Shaping a nanobody against L-dopachrome isomerase

A surface that mixes acids, amides and a lysine with small nonpolar patches is awkward to bind, because a partner must cover the hydrocarbon while repaying each polar group for the water it loses. That is the problem at this site of helices and adjoining loops on L-dopachrome isomerase from Desulfatibacillum.

The target sequence: MPLIKIETNQAISEPARQGVMEKASAFVANLFGKTEQYVMVTLEPGKDMMFGATTGPTAQVTIKKIGLDAEKCSEYAKAVCDFLQQELDVPPDRVFAAFEDVNPKQLGWNGKTFG

The starting nanobody: QVQLQESGGGTVQPGGSLKLSCSAAPETFKRLHTVGWFRQAPGQEREFVAGISLVLDKTYYADSVKGRFTISRDNAMNAVYLQMNSVKAEDTAVYYCAAELRNPRGLRPEDFDYWGQGTQVTVSS

Computed backbone of the complex, before any changes:
């Protein structure tokens, strides 16, 4: 049940946005060894963003997941940086990736929680 | 697999125009990040001609074709085009469509994983 939100100042052409979301969904599913059934992708291109007092290409990625292994987050952050460079031409040193372990009793779906 | 199909090659007089097409199946085309055109004259290495990032909506041109060639996309036809205007004898080559599913590291032939079979362009009087 991973949720990934990608915020970037990079523009994404309108016809390509669905393809980028599909690649992000597959990426997250593969990263955590899950199917895409409960993967949610939010893609926010073209944002006004500054990092390091400059406006060059940058991105913030937030990943929420039940049972997130904090000891693997360095590995996950590397994979996120590779994905953003490969898809959106954002350099790794201008990416923040934030990981949130979610209590299943506090994540709702279909009128119920997972816990 | 990515399957690319080129068309539009042929013979053209110097100063004339020709339009090349590179297409793929719809499910394939929506996954492409960057499409490039390369060319190879006899006895020469493949060289970059023009490229377009379908994700970032950016175009790239070799200095030798700037102002004469235009790369464009047609999402309805799942195709990328190379419009060749004001052609010269030195433009004679086999033209290859190449594609990558990711942002390529550069615009060299080794930076692209998927290739069409090529289409001949001949500029002759």
């Amino acid at each position: 049940m991973p949720l990934i939100k990608i915020e970037t100042n990079q523009a994404i052409s309108e016809p390509a946005r669905q393809g980028v979301m599909e690649k992000a969904s597959a990426f997250v599913a593969n990263l955590f060894g899950k199917t895409e059934q409960y993967v949610m992708v939010t893609l926010e291109p073209g944002k006004d963003m500054m990092f390091g007092a400059t406006t060059g290409p940058t991105a913030q990625v937030t990943i929420k997941k039940i049972g997130l292994d904090a000891e693997k987050c360095s590995e996950y952050a590397k994979a996120v940086c590779d994905f953003l460079q490969q898809e959106l031409d954002v350099p790794p040193d201008r990416v923040f990736a934030a990981f949130e372990d979610v209590n299943p009793k506090q994540l709702g779906w279909n009128g119920k929680t997972f816990g | 697999q990515v399957q690319l199909q080129e068309s539009g090659g042929g013979t053209v007089q110097p100063g004339g125009s020709l339009k090349l097409s590179c297409s793929a199946a719809p499910e394939t085309f929506k996954r492409l990040h960057t499409v490039g055109w390369f060319r190879q004259a006899p006895g020469q290495e493949r060289e970059f001609v023009a490229g377009i990032s379908l994700v970032l909506d950016k175009t790239y041109y070799a200095d030798s074709v700037k102002g004469r060639f235009t790369i464009s996309r047609d999402n309805a036809m799942n195709a990328v085009y190379l419009q060749m205007n004001s052609v010269k004898a030195e433009d004679t080559a086999v033209y290859y469509c190449a594609a990558e599913l990711r942002n390529p590291r550069g615009l060299r032939p080794e930076d692209f994983d998927y290739w069409g079979q090529g289409t001949q362009v001949t500029v002759s009087s």

Structures and binding effects here are all computed, so experiments might disagree. Numbering runs sequentially along each chain rather than following an antibody scheme. Each design mutates the baseline, the best nanobody so far, beginning with one that cannot be placed reliably on the target.

For the V55L and N103A design, the interface is predicted to be weaker. The mutations enlarge a CDR2 side chain and remove a CDR3 amide, but neither version has a dependable placement, so contacts cannot explain the loss.

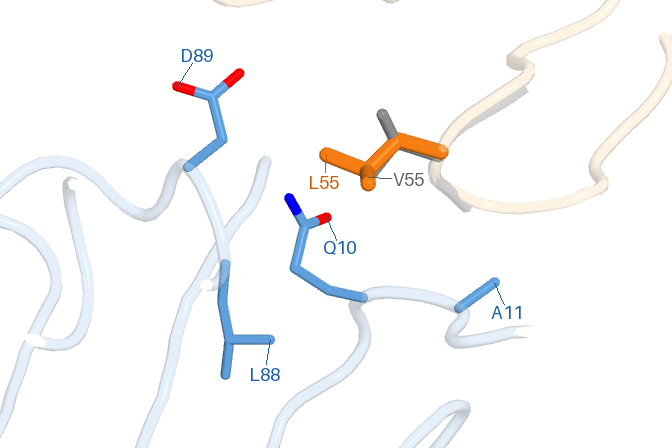
V55L near target Gln10, Ala11, Leu88 and Asp89, with the old binder laid onto the new pose, the old side chain gray, the new one orange and target residues blue. The close-ups each come from a single predicted structure, whose polar contacts are dashed; the discussion ignores those that don't recur across predictions.

Modeled next are K30T and R31E, which appear to impair binding. CDR1 loses two positive charges and gains a negative one, though with the placement still unresolved, the structural cause is unknown.

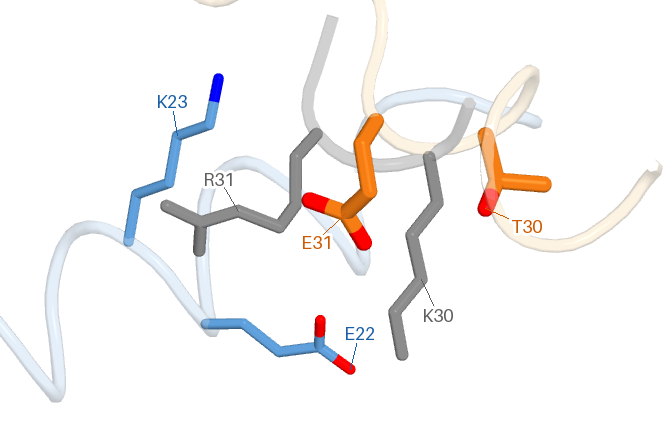
K30T and R31E beside target Glu22 and Lys23.

Versus the baseline, the R31L and L101D design is predicted to be the stronger binder, and both mutations carry forward. A defined pose emerges, with Leu31 in CDR1 resting against target Gly19 and Lys23. Leu31 and CDR3's Asp101 also hydrogen-bond to that lysine through their backbones. Leucine plausibly fills the space above the glycine, and aspartate may suit the lysine's charge, but their contributions cannot be separated.

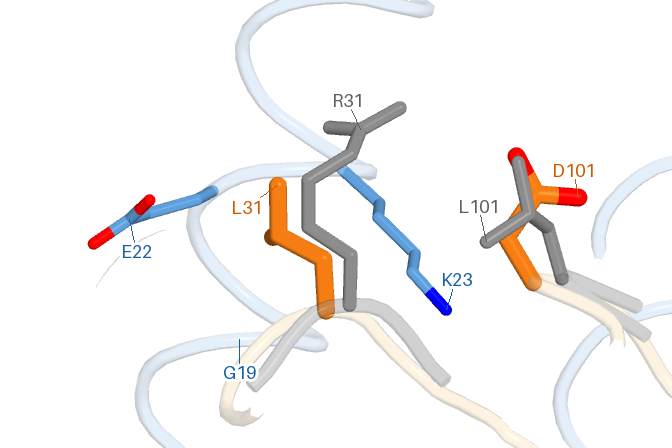
R31L and L101D with target Gly19, Glu22 and Lys23.

In this model, L54M with L56R appears to leave the nanobody much worse at binding. In the baseline's CDR2, the Leu54 backbone hydrogen-bonds to target Ser13 and Leu56 leans on target Leu88. The variant has no settled pose; placing a charge against that target leucine is one possible cause.

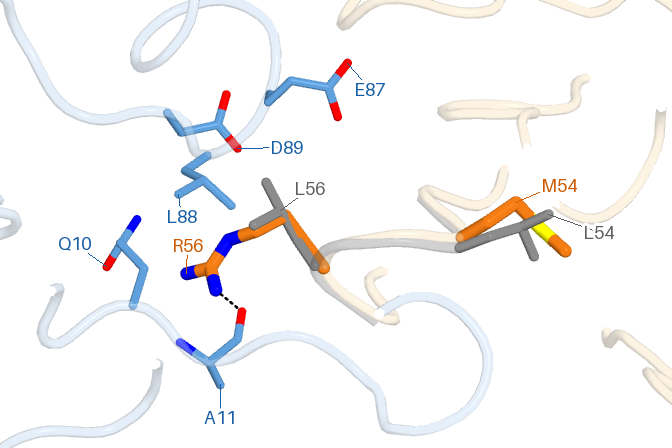
L54M and L56R near target Gln10, Ala11 and Leu88.

For L56F with N103L, the computed interface binds better, making this the baseline. Phe56 keeps the contact with target Leu88 and extends to Asp89. Leu103 retains a main-chain hydrogen bond with target Gln86 while its packing shifts from Gln86 to Asp89. Added nonpolar coverage from either mutation may outweigh the contact lost between binder Val55 and target Val20.

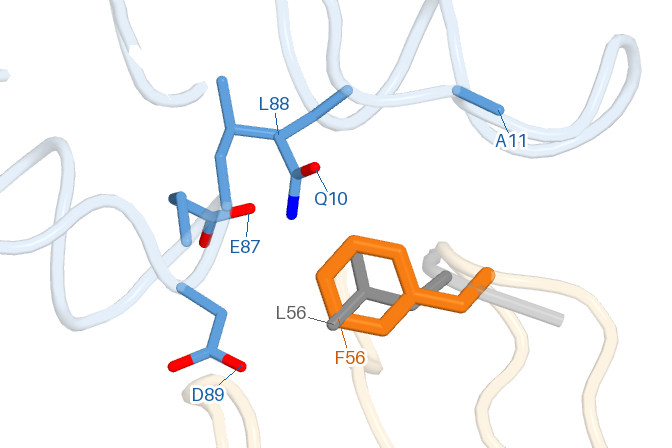
L56F beside target Glu87, Leu88 and Asp89.

When L31A and L103Q are modeled, they appear to impair binding severely. Ala31 keeps the backbone bond to target Lys23 but no longer covers that residue or Gly19, whereas Gln103 preserves the contacts with target Gln86 and Asp89. The visible loss is at 31, though burying an amide at 103 could also cost something.

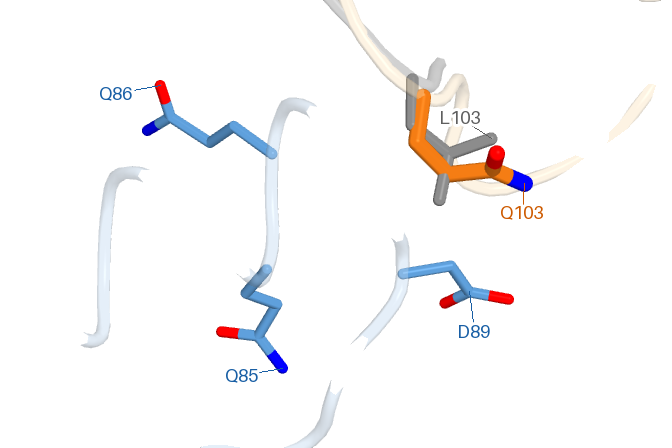
L103Q with target Gln85, Gln86 and Asp89.

Against the baseline, the L31F and L54D design is expected to be a far weaker binder. With no reliable pose, the former contacts of Leu31 with target Gly19 and Lys23, and of Leu54 with target Ser13, cannot be traced. The ring may crowd the helix, or CDR2 may tolerate the new charge poorly.

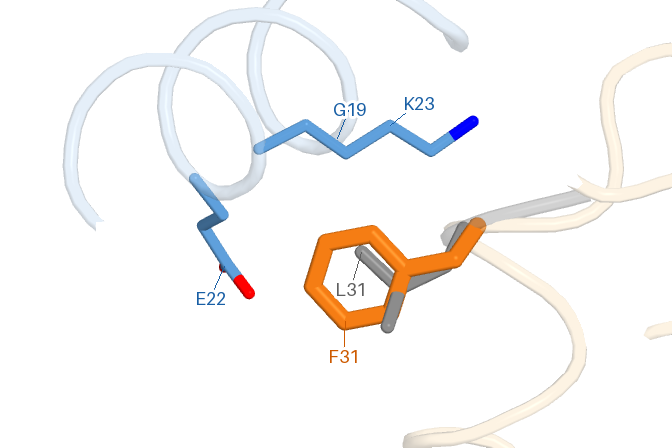
L31F laid onto the earlier design's pose, near target Gly19, Glu22 and Lys23.

In the model, L31V and R102Q leave the nanobody worse at binding. The shorter Val31 holds on to target Lys23 but misses Gly19. In CDR3, Gln102 still lies against target Gln86 but lacks arginine's hydrogen bond to it. Lost reach at either position could be responsible.

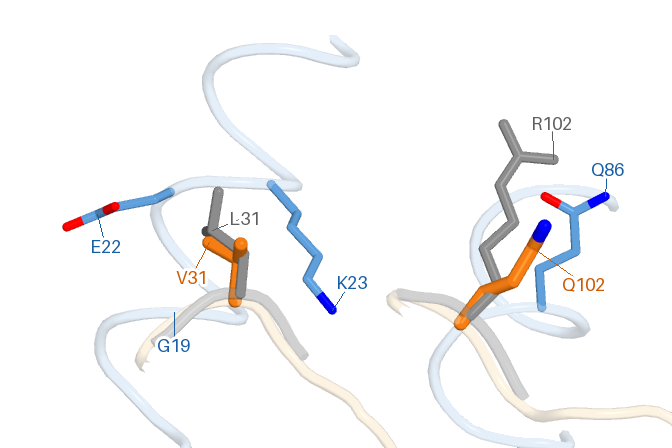
L31V and R102Q with target Gly19, Lys23 and Gln86.

For the H33S and R102L design, the predicted interface is much weaker. Baseline His33, in CDR1, sits against target Glu87 and hydrogen-bonds to its backbone, while Arg102 bonds to neighboring target Gln86. Serine is probably too short to substitute and leucine's side chain cannot hydrogen-bond, which may be why the placement becomes uncertain.

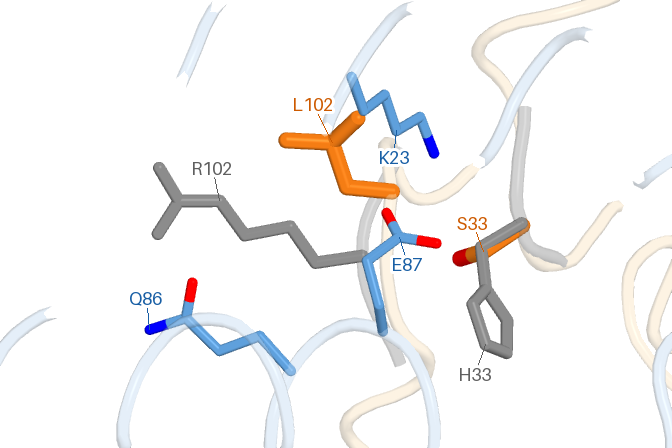
H33S and R102L laid onto the earlier design's pose, near target Lys23, Gln86 and Glu87.

Here D101S and R102N are modeled, and they appear to weaken binding. Ser101 keeps the backbone bond to target Lys23, although the negative charge is gone. Asn102 touches target Gln86 without hydrogen-bonding to it, again suggesting that an amide replaces arginine poorly.

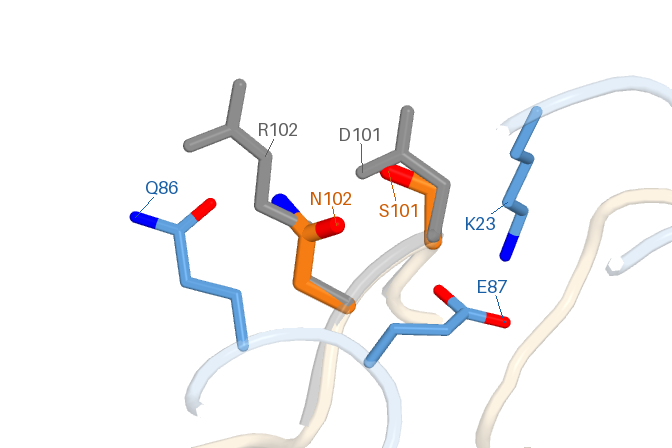
D101S and R102N beside target Lys23, Gln86 and Glu87.

Compared with the baseline, L31P with H33L is predicted to bind far more weakly. No clear pose remains. Proline may distort the backbone that meets target Lys23, and leucine cannot reproduce histidine's hydrogen bond to target Glu87.

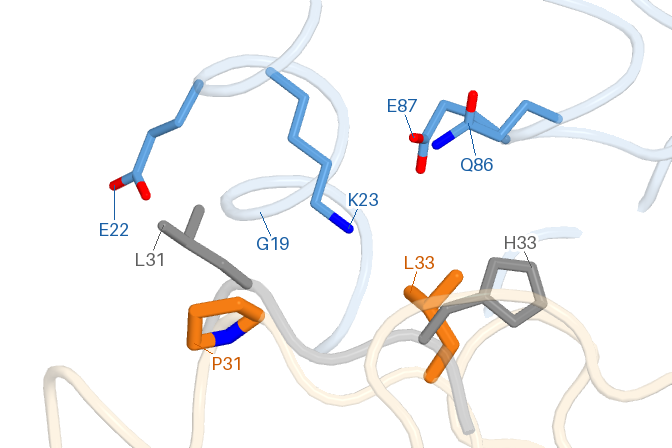
L31P and H33L with target Gly19, Lys23 and Glu87.

In this model, K30R and R102D appear to leave a much poorer binder. Arg30 in CDR1 keeps lysine's salt bridge and packing with target Glu22 and also reaches Gln18, while binder Leu31 gains contact with Glu22. Asp102, however, stays against target Gln86 without the hydrogen bond. That loss, with a charge reversal near an acidic stretch of the target, seems the likelier cause.

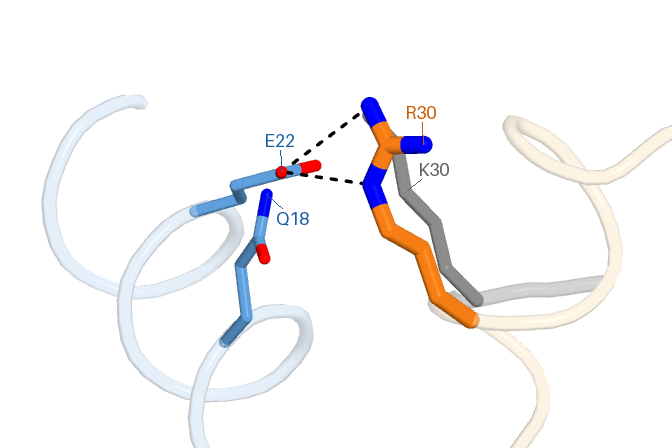
K30R beside target Gln18 and Glu22.

For K30R with L31Q, the computed interface binds about as well as before, and the baseline stays. Arg30 keeps the salt bridge to target Glu22, with its packing moving to Gln18. Gln31 gives up target Gly19, retains Lys23 and hydrogen-bonds to Glu22, so polar gains may offset lost packing.

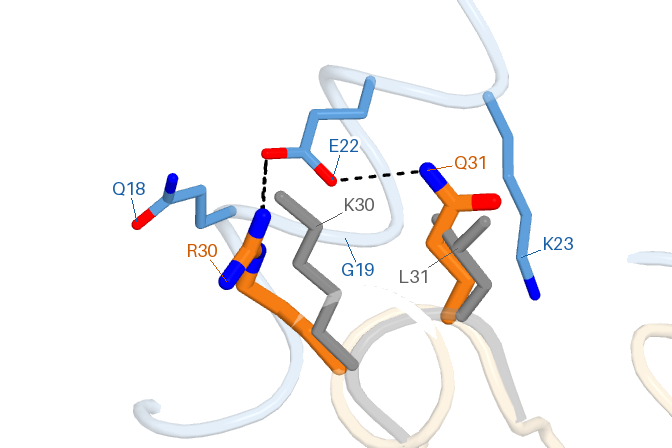
K30R and L31Q with target Gln18, Gly19, Glu22 and Lys23.

Modeled together, K30R and L107F appear to enhance binding, and both are kept. Arg30 adds target Gln18 while maintaining the packing and salt bridge with Glu22. Neither leucine nor phenylalanine at CDR3 position 107 touches the target consistently. Arginine's broader reach is the visible explanation, but Phe107 could help indirectly by shaping its loop.

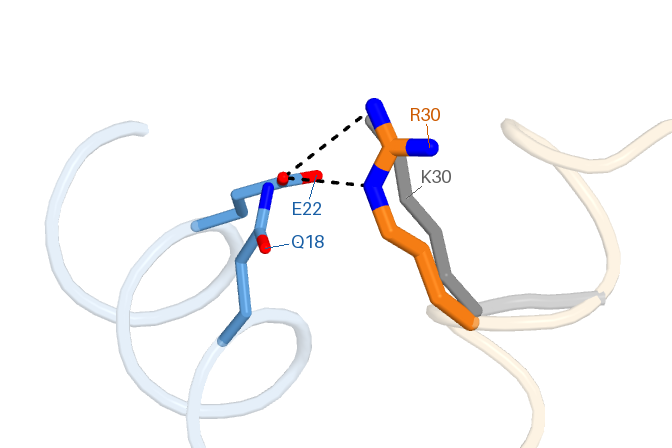
K30R with target Gln18 and Glu22.

Versus this baseline, the H33D and D57N design is predicted to be much the weaker binder. Asp33 gains a salt bridge to target Lys23, but loses histidine's hydrogen bond and brings its charge close to target Glu87. Repulsion plausibly outweighs both that bridge and the new packing of binder Leu103 against target Glu87 and Leu88. CDR2 position 57 only grazes target Ser13 in either form.

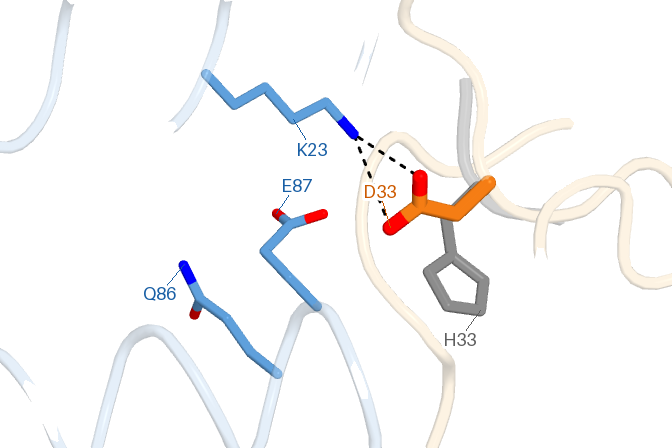
H33D near target Lys23, Gln86 and Glu87.

In the model, L31D and L103R appear to leave the nanobody far worse at binding. Charges replace the leucines that covered target Gly19, Lys23 and Asp89, and no trustworthy pose results. Although the charges look complementary to the target's, stripping water from them may cost more than pairing returns.

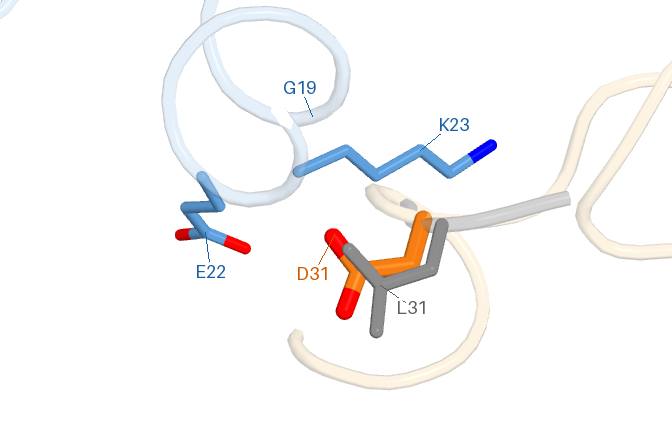
L31D beside target Gly19, Glu22 and Lys23.

The best design overall carries K30R, R31L, L56F, L101D, N103L and L107F. It is predicted to bind far better than the start, with moderate confidence in its interface.

Its sequence: QVQLQESGGGTVQPGGSLKLSCSAAPETFRLLHTVGWFRQAPGQEREFVAGISLVFDKTYYADSVKGRFTISRDNAMNAVYLQMNSVKAEDTAVYYCAAEDRLPRGFRPEDFDYWGQGTQVTVSS

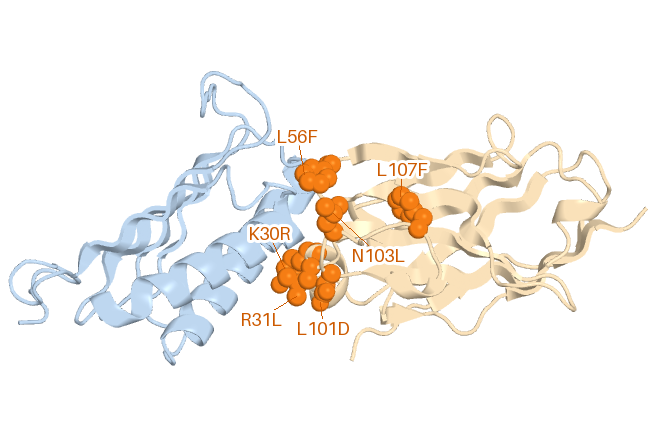
The final complex, with the target pale blue, the binder pale orange and side chains that differ from the start as orange spheres.

The predictions favor a binder that meets target Gln18, Gly19, Glu22 and Lys23 with a long cation at 30 and a medium-sized neutral side chain at 31, leucine or possibly glutamine, supported by Asp101. Along target Gln86 to Asp89, they favor histidine at 33, an aromatic at 56, leucine at 103 and arginine at 102, although that arginine only rests against Gln86 in the final model, without its earlier hydrogen bond. The backbones of binder Leu54 and Val55 hold target Ser13, as does framework Arg73, which joins Asn75 against target Pro15.

Because mutations came in pairs, individual preferences remain inferences. With that caution, the predictions argue against small, rigid, aromatic or charged residues at 31, positive charges at 56 or 103, and replacing Leu54, His33 or Arg102, particularly with an acid.